# Side-chain replacements in a minibinder against a PIN family toxin

The target was a putative toxin-antitoxin system toxin component of the PIN family.

Target sequence: MKVVLDTNTLVSATIAKGNEFELLRKARNNEFELILSLGILDEFEDVISRKRFGYGKESINRAVDAIIGIAEIVEPTEKIDVIKEDPDDNKILECALCGKVDYIVSGDHHLFDLEEYMGIKIVRTRKMLEILEKD

Starting binder: SLPLEEFINDMSDEEMEQLIKYLKEIKKENPGLSKEEIRKLVREKVKNKSPDYRSAARLILFRLQ

The two are predicted to dock like this:
């Protein structure tokens, strides 16, 4: 089973031991394949680097390295321009299509309201955990 | 501290150096394989290792390619 997490899900997983953290723990334990792109990873680093979070450079570098150690990094070659309201959400679709994933995990209304894109289902974190625990 | 830091590998510098050497050897012995094929090969070779070892291997291989 292959899954993409959007940038906000990765940030949530980093800053608290909630449901998003549990998704990363399951990926680390080989319960599913976490698929990411360099574009998503760069956006994650930019967001977590914001001064309001108060993390030092070394902690941010360790978090990025931890994610690289859990994920399969793919390099999308096709550009997607489906979501007009937020072009950065198209990066999530590009990664998911390139990685041939089964699921995208997102709480972003632009992605979640699609429900499905080219056979790829879009679900929130709690639903993804339910799916993984049934199998 | 960040909760995600729980996943930072617990390997010593010596263990990391040995793993780097091992992964470089795999790449050298398989010059005809693509980056993706090398990642798959390494994943299979380390599948029974600890989570820390597997994560370190992914990270090091990512940095080598």
């Amino acid at each position: 089973m292959k899954v993409v997490l959007d940038t906000n899900t990765l940030v949530s997983a980093t800053i608290a031991k909630g449901n998003e953290f549990e998704l990363l723990r399951k990926a680390r334990n080989n319960e599913f394949e976490l698929i990411l792109s360099l574009g998503i990873l760069d956006e994650f680093e930019d967001v977590i680097s914001r001064k309001r979070f108060g993390y030092g450079k070394e902690s941010i570098n360790r978090a990025v390295d931890a994610i690289i150690g859990i994920a399969e990094i793919v390099e999308p070659t096709e550009k997607i321009d489906v979501i007009k309201e937020d072009p950065d959400d198209n990066k999530i679709l590009e990664c998911a299509l390139c990685g041939k994933v089964d699921y995208i995990v997102s709480g972003d209304h632009h992605l979640f309201d699609l429900e499905e894109y080219m056979g790829i289902k879009i679900v929130r974190t709690r639903k993804m955990l339910e799916i993984l625990e049934k199998d | 501290s960040l909760p995600l830091e729980e996943f930072i590998n617990d390997m010593s510098d010596e263990e990391m150096e040995q793993l780097i050497k091992y992964l470089k050897e795999i790449k050298k012995e398989n010059p005809g394989l693509s980056k993706e094929e090398i990642r798959k090969l390494v994943r299979e070779k380390v599948k029974n290792k600890s989570p820390d070892y597997r994560s370190a291997a992914r990270l090091i291989l990512f940095r080598l390619q």

All structures and binding effects here were predicted by computation, and none is an experimental finding.

## Helices 1 to 3 and the loop at position 8

With R to V at position 39, the binder's engagement with the target was predicted to be preserved. R39, in helix 3, had packed against target E72 and formed a salt bridge with it, while the short, uncharged valine made no lasting contact. That charge pair seemed dispensable, and the starting binder remained the best design so far.

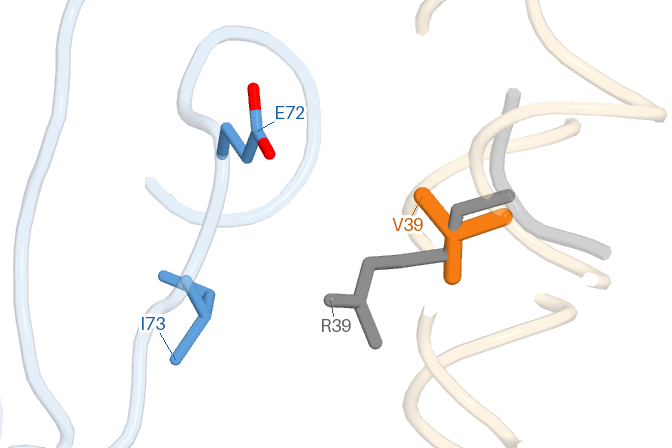
R to V at position 39 beside target E72 and I73, with the old side chain gray, the new one orange and the target's residues blue. Throughout, dashed lines are the polar contacts of just the one model drawn; a bond that most other predictions lack is treated as absent in the text.

In the predictions, Q in place of I at position 8 appeared neutral for binding and was not kept. The isoleucine, in the loop after helix 1, had rested on target R62, which glutamine only grazed. Binder E6 gained a contact while L2, E5 and F7 each lost one, suggesting some tolerance for local rearrangement.

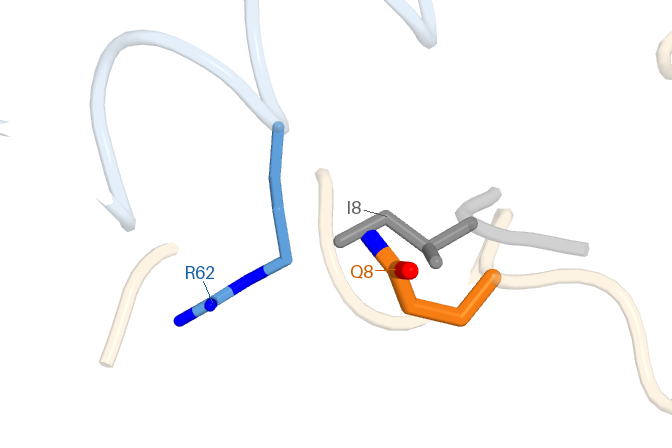
I to Q at position 8, with target R62.

As for P to Q at position 3, the binder ended up with about the same predicted binding. Glutamine kept this helix 1 proline's contacts with target I15, A16, K17 and F21, and added packing and a backbone hydrogen bond to T14. Other gains and losses, including binder E5's salt bridge to target R62, may have evened things out. P3 stayed.

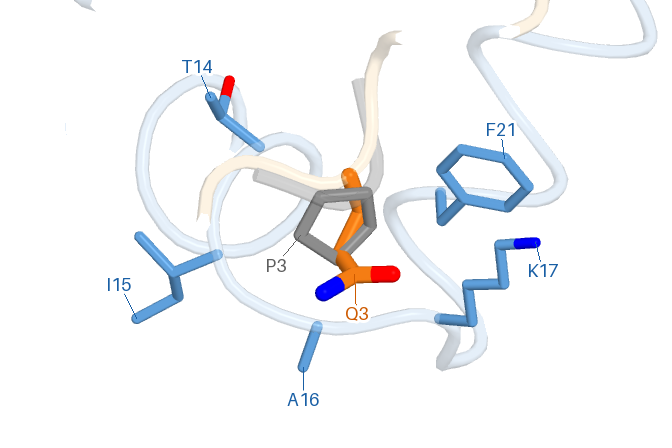
P to Q at position 3, with target T14, I15, A16, K17 and F21.

Replacing I with V at position 20 was also expected to preserve engagement. Neither residue at this helix 2 position had a persistent target contact, so trimming one methyl group probably mattered little. The replacement was dropped.

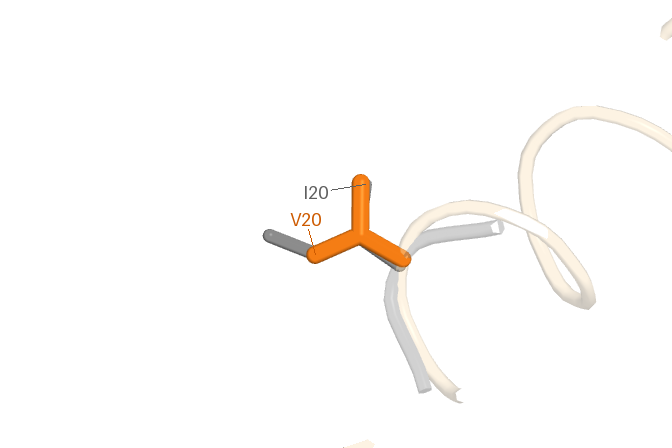
I to V at position 20, with no target residue close enough to draw.

## Helix 4 against target L38, D65 and I68

R to S at position 63 appeared to leave modelled binding unchanged. Serine gave up the arginine's salt bridge with target D65 and made no contact of its own. This pair also seemed optional, although R63 was retained.

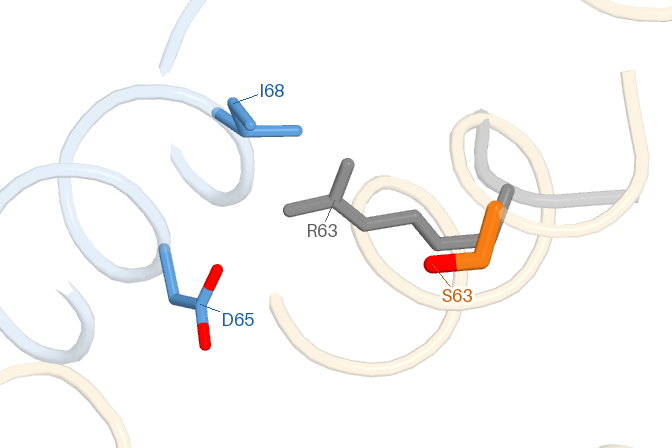
R to S at position 63, with target D65 and I68.

With F to Y at position 62, the binder came out binding about as well as before in the prediction. Both rings lay against target L38, I68 and I73, so this hydrophobic patch apparently had room for a hydroxyl but did not reward it. F62 stayed.

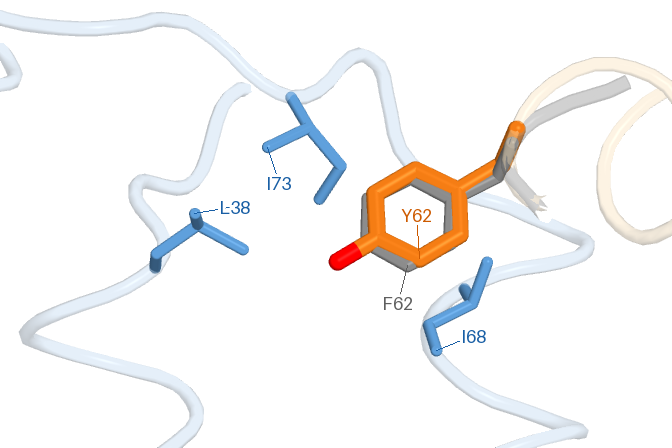
F to Y at position 62, with target L38, I68 and I73.

Given L to M at position 59, engagement was predicted to hold steady. Leucine had packed on target D65 and I68, and the more flexible methionine kept only D65. Binder R58 meanwhile traded its salt bridge with target E72 for a hydrogen bond to the backbone of target I70. The starting binder was still the best design so far.

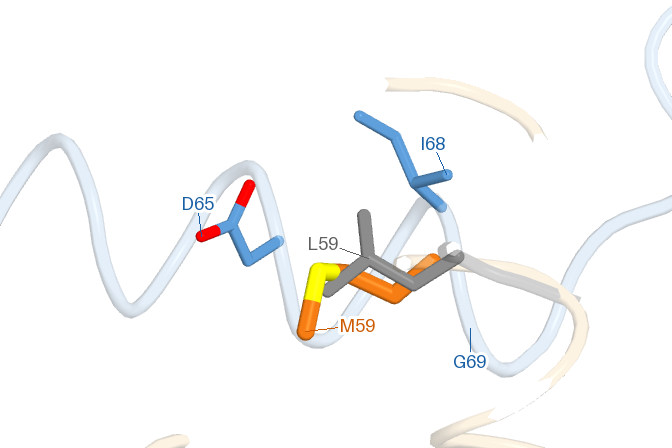
L to M at position 59, with target D65, I68 and G69.

## The N-terminal segment and positions in helices 2 to 4

By the computation, L to I at position 4 appeared to boost binding. Leucine had sat against target T14, A63, A66 and I67. Isoleucine kept these, reached target L24 too, and made a backbone-to-backbone hydrogen bond with T14. Its branch close to the backbone may have fitted this largely hydrophobic pocket better, even though binder E5 lost a hydrogen bond to target S59 and F7 lost contact with target I70. This became the best design so far.

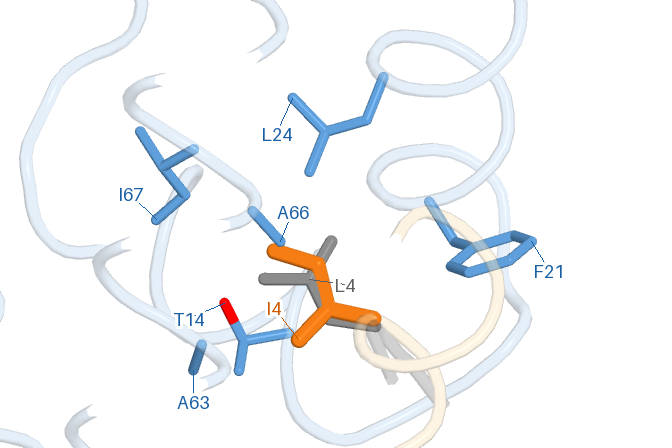
L to I at position 4, with target T14, F21, L24, A63, A66 and I67.

As for E to L at position 6 together with F to L at position 62, predicted binding ended up far worse. In the best design so far, E6 formed salt bridges with target K17 and R25, whereas leucine merely brushed K17 and F21. The smaller L62 still touched target L38 and I68 but no longer I73. Lost charge pairing, thinner hydrophobic coverage or both could have been responsible, and both replacements were discarded.

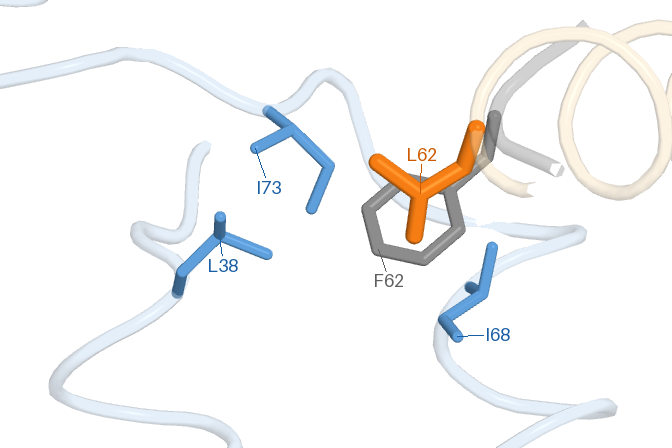
F to L at position 62, with target L38, I68 and I73.

When the binder took on Q to K at position 18 and R to Q at position 39, its engagement was predicted to be enhanced. Position 18, in helix 2, made no steady target contact either way. R39 was by then hydrogen bonding to the backbone of target I73, and glutamine kept that bond while also packing on E72. Binder K35 gained a salt bridge with target E75. A closer fit along this target strand was plausible, but neither replacement was tested alone. Both were carried forward.

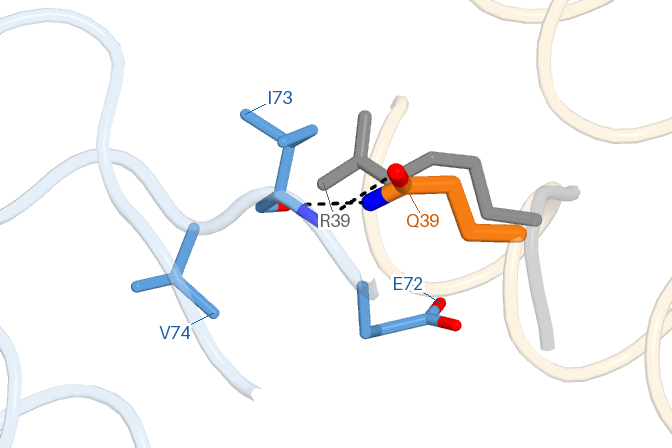
R to Q at position 39, with target E72, I73 and V74.

In the model, N to P at position 9 appeared to improve binding. Neither loop residue held a target contact, so the contacts did not explain the gain. Proline restricts the backbone and might have steadied the loop after helix 1. This variant became the best design so far.

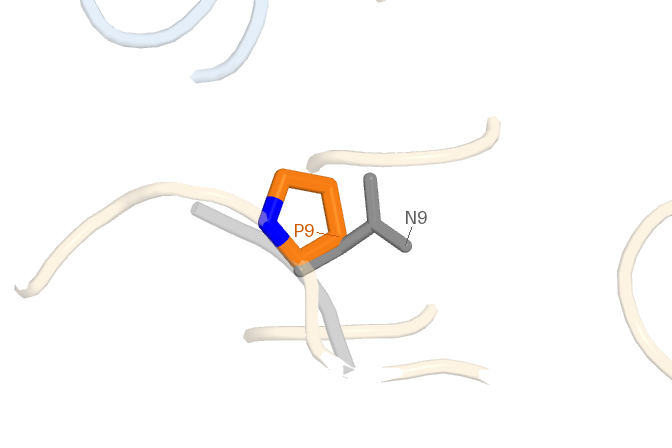
N to P at position 9, with no target residue close enough to draw.

## Helix 3 beside target V74 and E75

E to Y at position 36 left the binder with about the same predicted binding. Glutamate had packed on target V74 and hydrogen bonded to the backbone of E75, and tyrosine kept only the packing. The hydrogen bond seemed expendable, but E36 stayed.

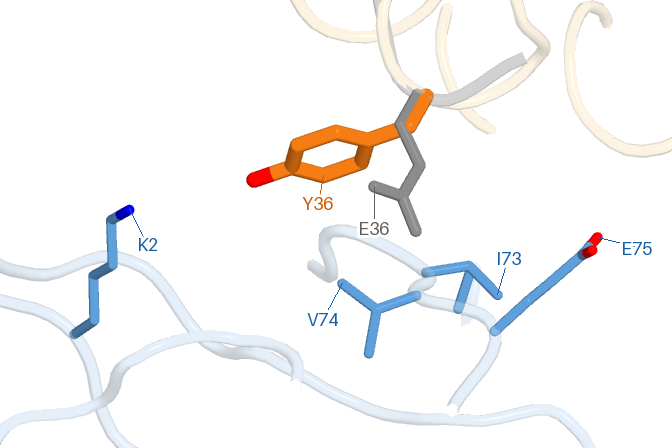
E to Y at position 36, with target K2, I73, V74 and E75.

With E to D at position 36 and R to K at position 63, engagement was again expected to be preserved. The shorter aspartate lost both of the glutamate's contacts and only skimmed target I73, while lysine maintained the salt bridge with target D65. This fitted the earlier tolerance at both positions, and neither replacement was kept.

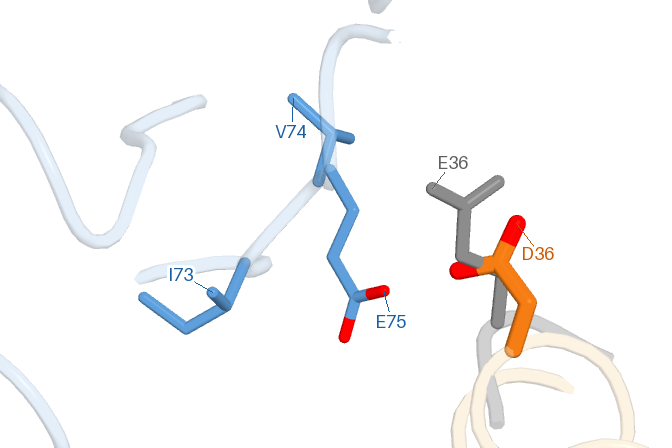
E to D at position 36, with target I73, V74 and E75.

## Around target R28 and the neighboring surfaces

According to the prediction, D to I at position 52 appeared to compromise binding severely. D52, early in helix 4, had formed a salt bridge with target R28, and isoleucine made no stable contact. Binder K35 and E36 also lost contacts with target E75 and V74, while F7 regained target I70. A branched hydrophobic side chain may have been ill suited to this polar spot, or to the start of the helix. It was rejected.

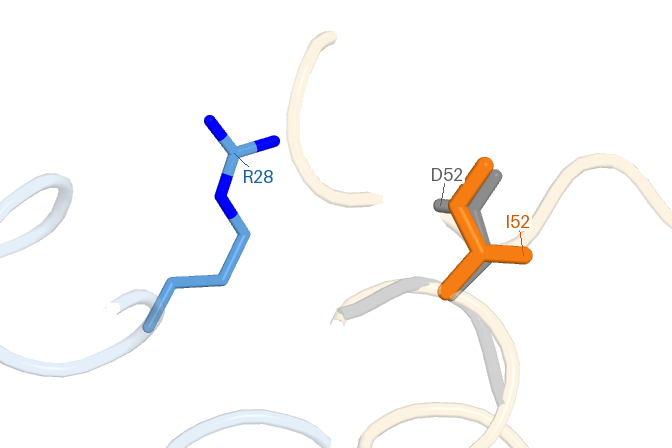
D to I at position 52, with target R28.

As for S to R at position 55 with R to K at position 58, the binder ended up with weaker predicted binding. Serine had hydrogen bonded to the backbone of target G69. Arginine bonded to the backbone of target R28 instead and packed on both residues, bringing two positive charges close together. K58 kept the packing on target G69 and swapped packing on I70 for hydrogen bonds to the backbone of I70 and A71. Repulsion from R28 was a plausible cause, though the replacements were not separated. Both were dropped.

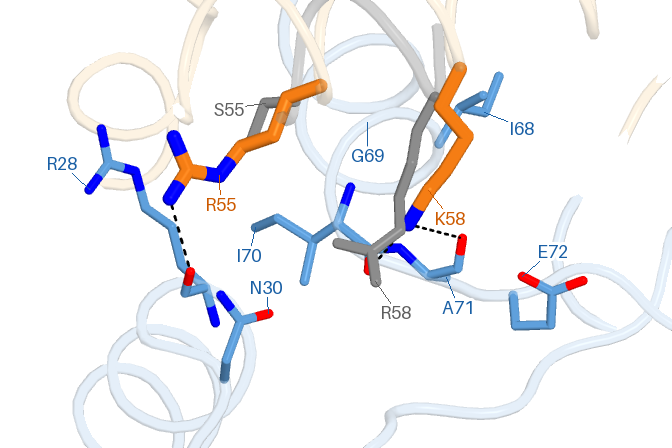
S to R at position 55 and R to K at position 58, with target R28, N30 and I68 through E72.

With P to A at position 3 and K to I at position 47, engagement was predicted to be maintained. Alanine kept the packing on target A16 and F21 and lost it on I15 and K17. It also made backbone hydrogen bonds with target T14 and I15, helped perhaps by the amide hydrogen that proline lacks. Loop position 47 only grazed target N30 with either residue. The best design so far stood.

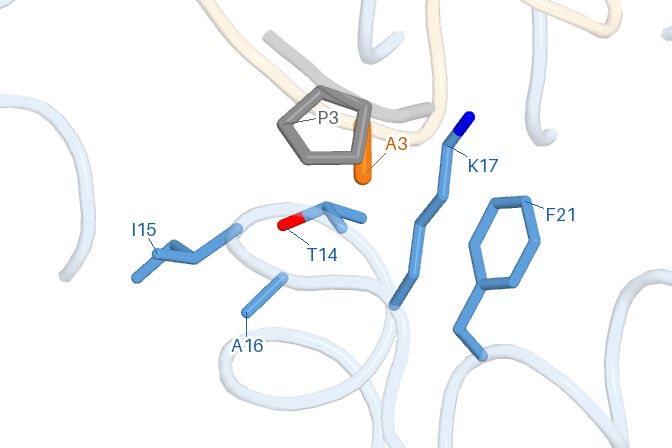
P to A at position 3, with target T14, I15, A16, K17 and F21.

K to R at position 47 appeared neutral in the computation and was not adopted. Arginine, like lysine, hardly met target N30. Binder K35 and E36 again lost their contacts with target E75 and V74, this time without evident cost, which suggested that those contacts were minor.

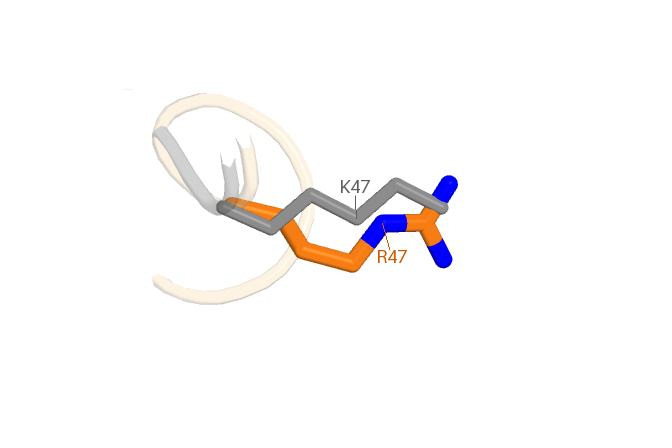
K to R at position 47, with no target residue close enough to draw.

With D to N at position 52, predicted binding ended up about where it had been, and D52 stayed. Asparagine lost the salt bridge and made only glancing contact with target R28. The missing salt bridge alone was therefore unlikely to explain the isoleucine result, and a small polar side chain seemed to matter more than charge.

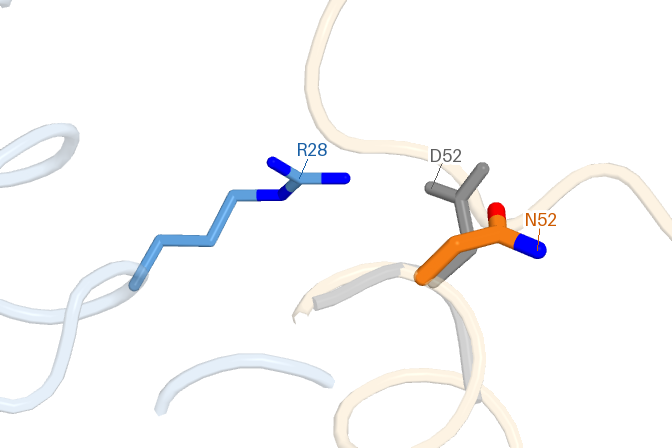
D to N at position 52, with target R28.

## What this target wants from a binder

The best design overall carried L to I at position 4, N to P at position 9, Q to K at position 18 and R to Q at position 39. Its predicted binding was far better than the starting binder's, with a confidently modelled interface.

Final binder: SLPIEEFIPDMSDEEMEKLIKYLKEIKKENPGLSKEEIQKLVREKVKNKSPDYRSAARLILFRLQ

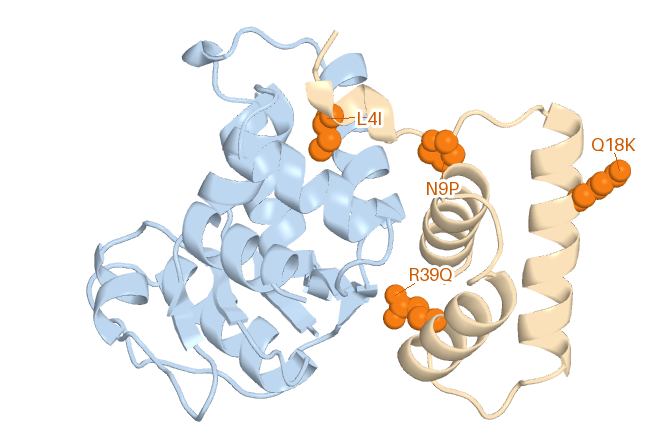
The final complex, with the target pale blue, the binder pale orange and the side chains that differ from the start as orange spheres.

Helices 1 and 4 carried most of the modelled interface. In helix 1, the predictions favored isoleucine over leucine at position 4, against target T14, L24, A63, A66 and I67. Binder F7, never varied, covered target F21, L24, R25 and R28. In helix 4, they accepted either F or Y at position 62, over target L38, I68 and I73, and a small polar residue, D or N, at position 52.

They also favored P9 in the loop, and K18 with Q39 as a pair, with Q39 bonding to the backbone of target I73. Positions 3, 8, 20, 36, 47, 59 and 63 tolerated the replacements tried without gaining from them.

The predictions argued most directly against isoleucine at position 52. They also disfavored giving up E6, which paired with target K17 and R25, together with the ring at position 62, and combining K58 with an arginine at position 55, close to the positive charge of target R28.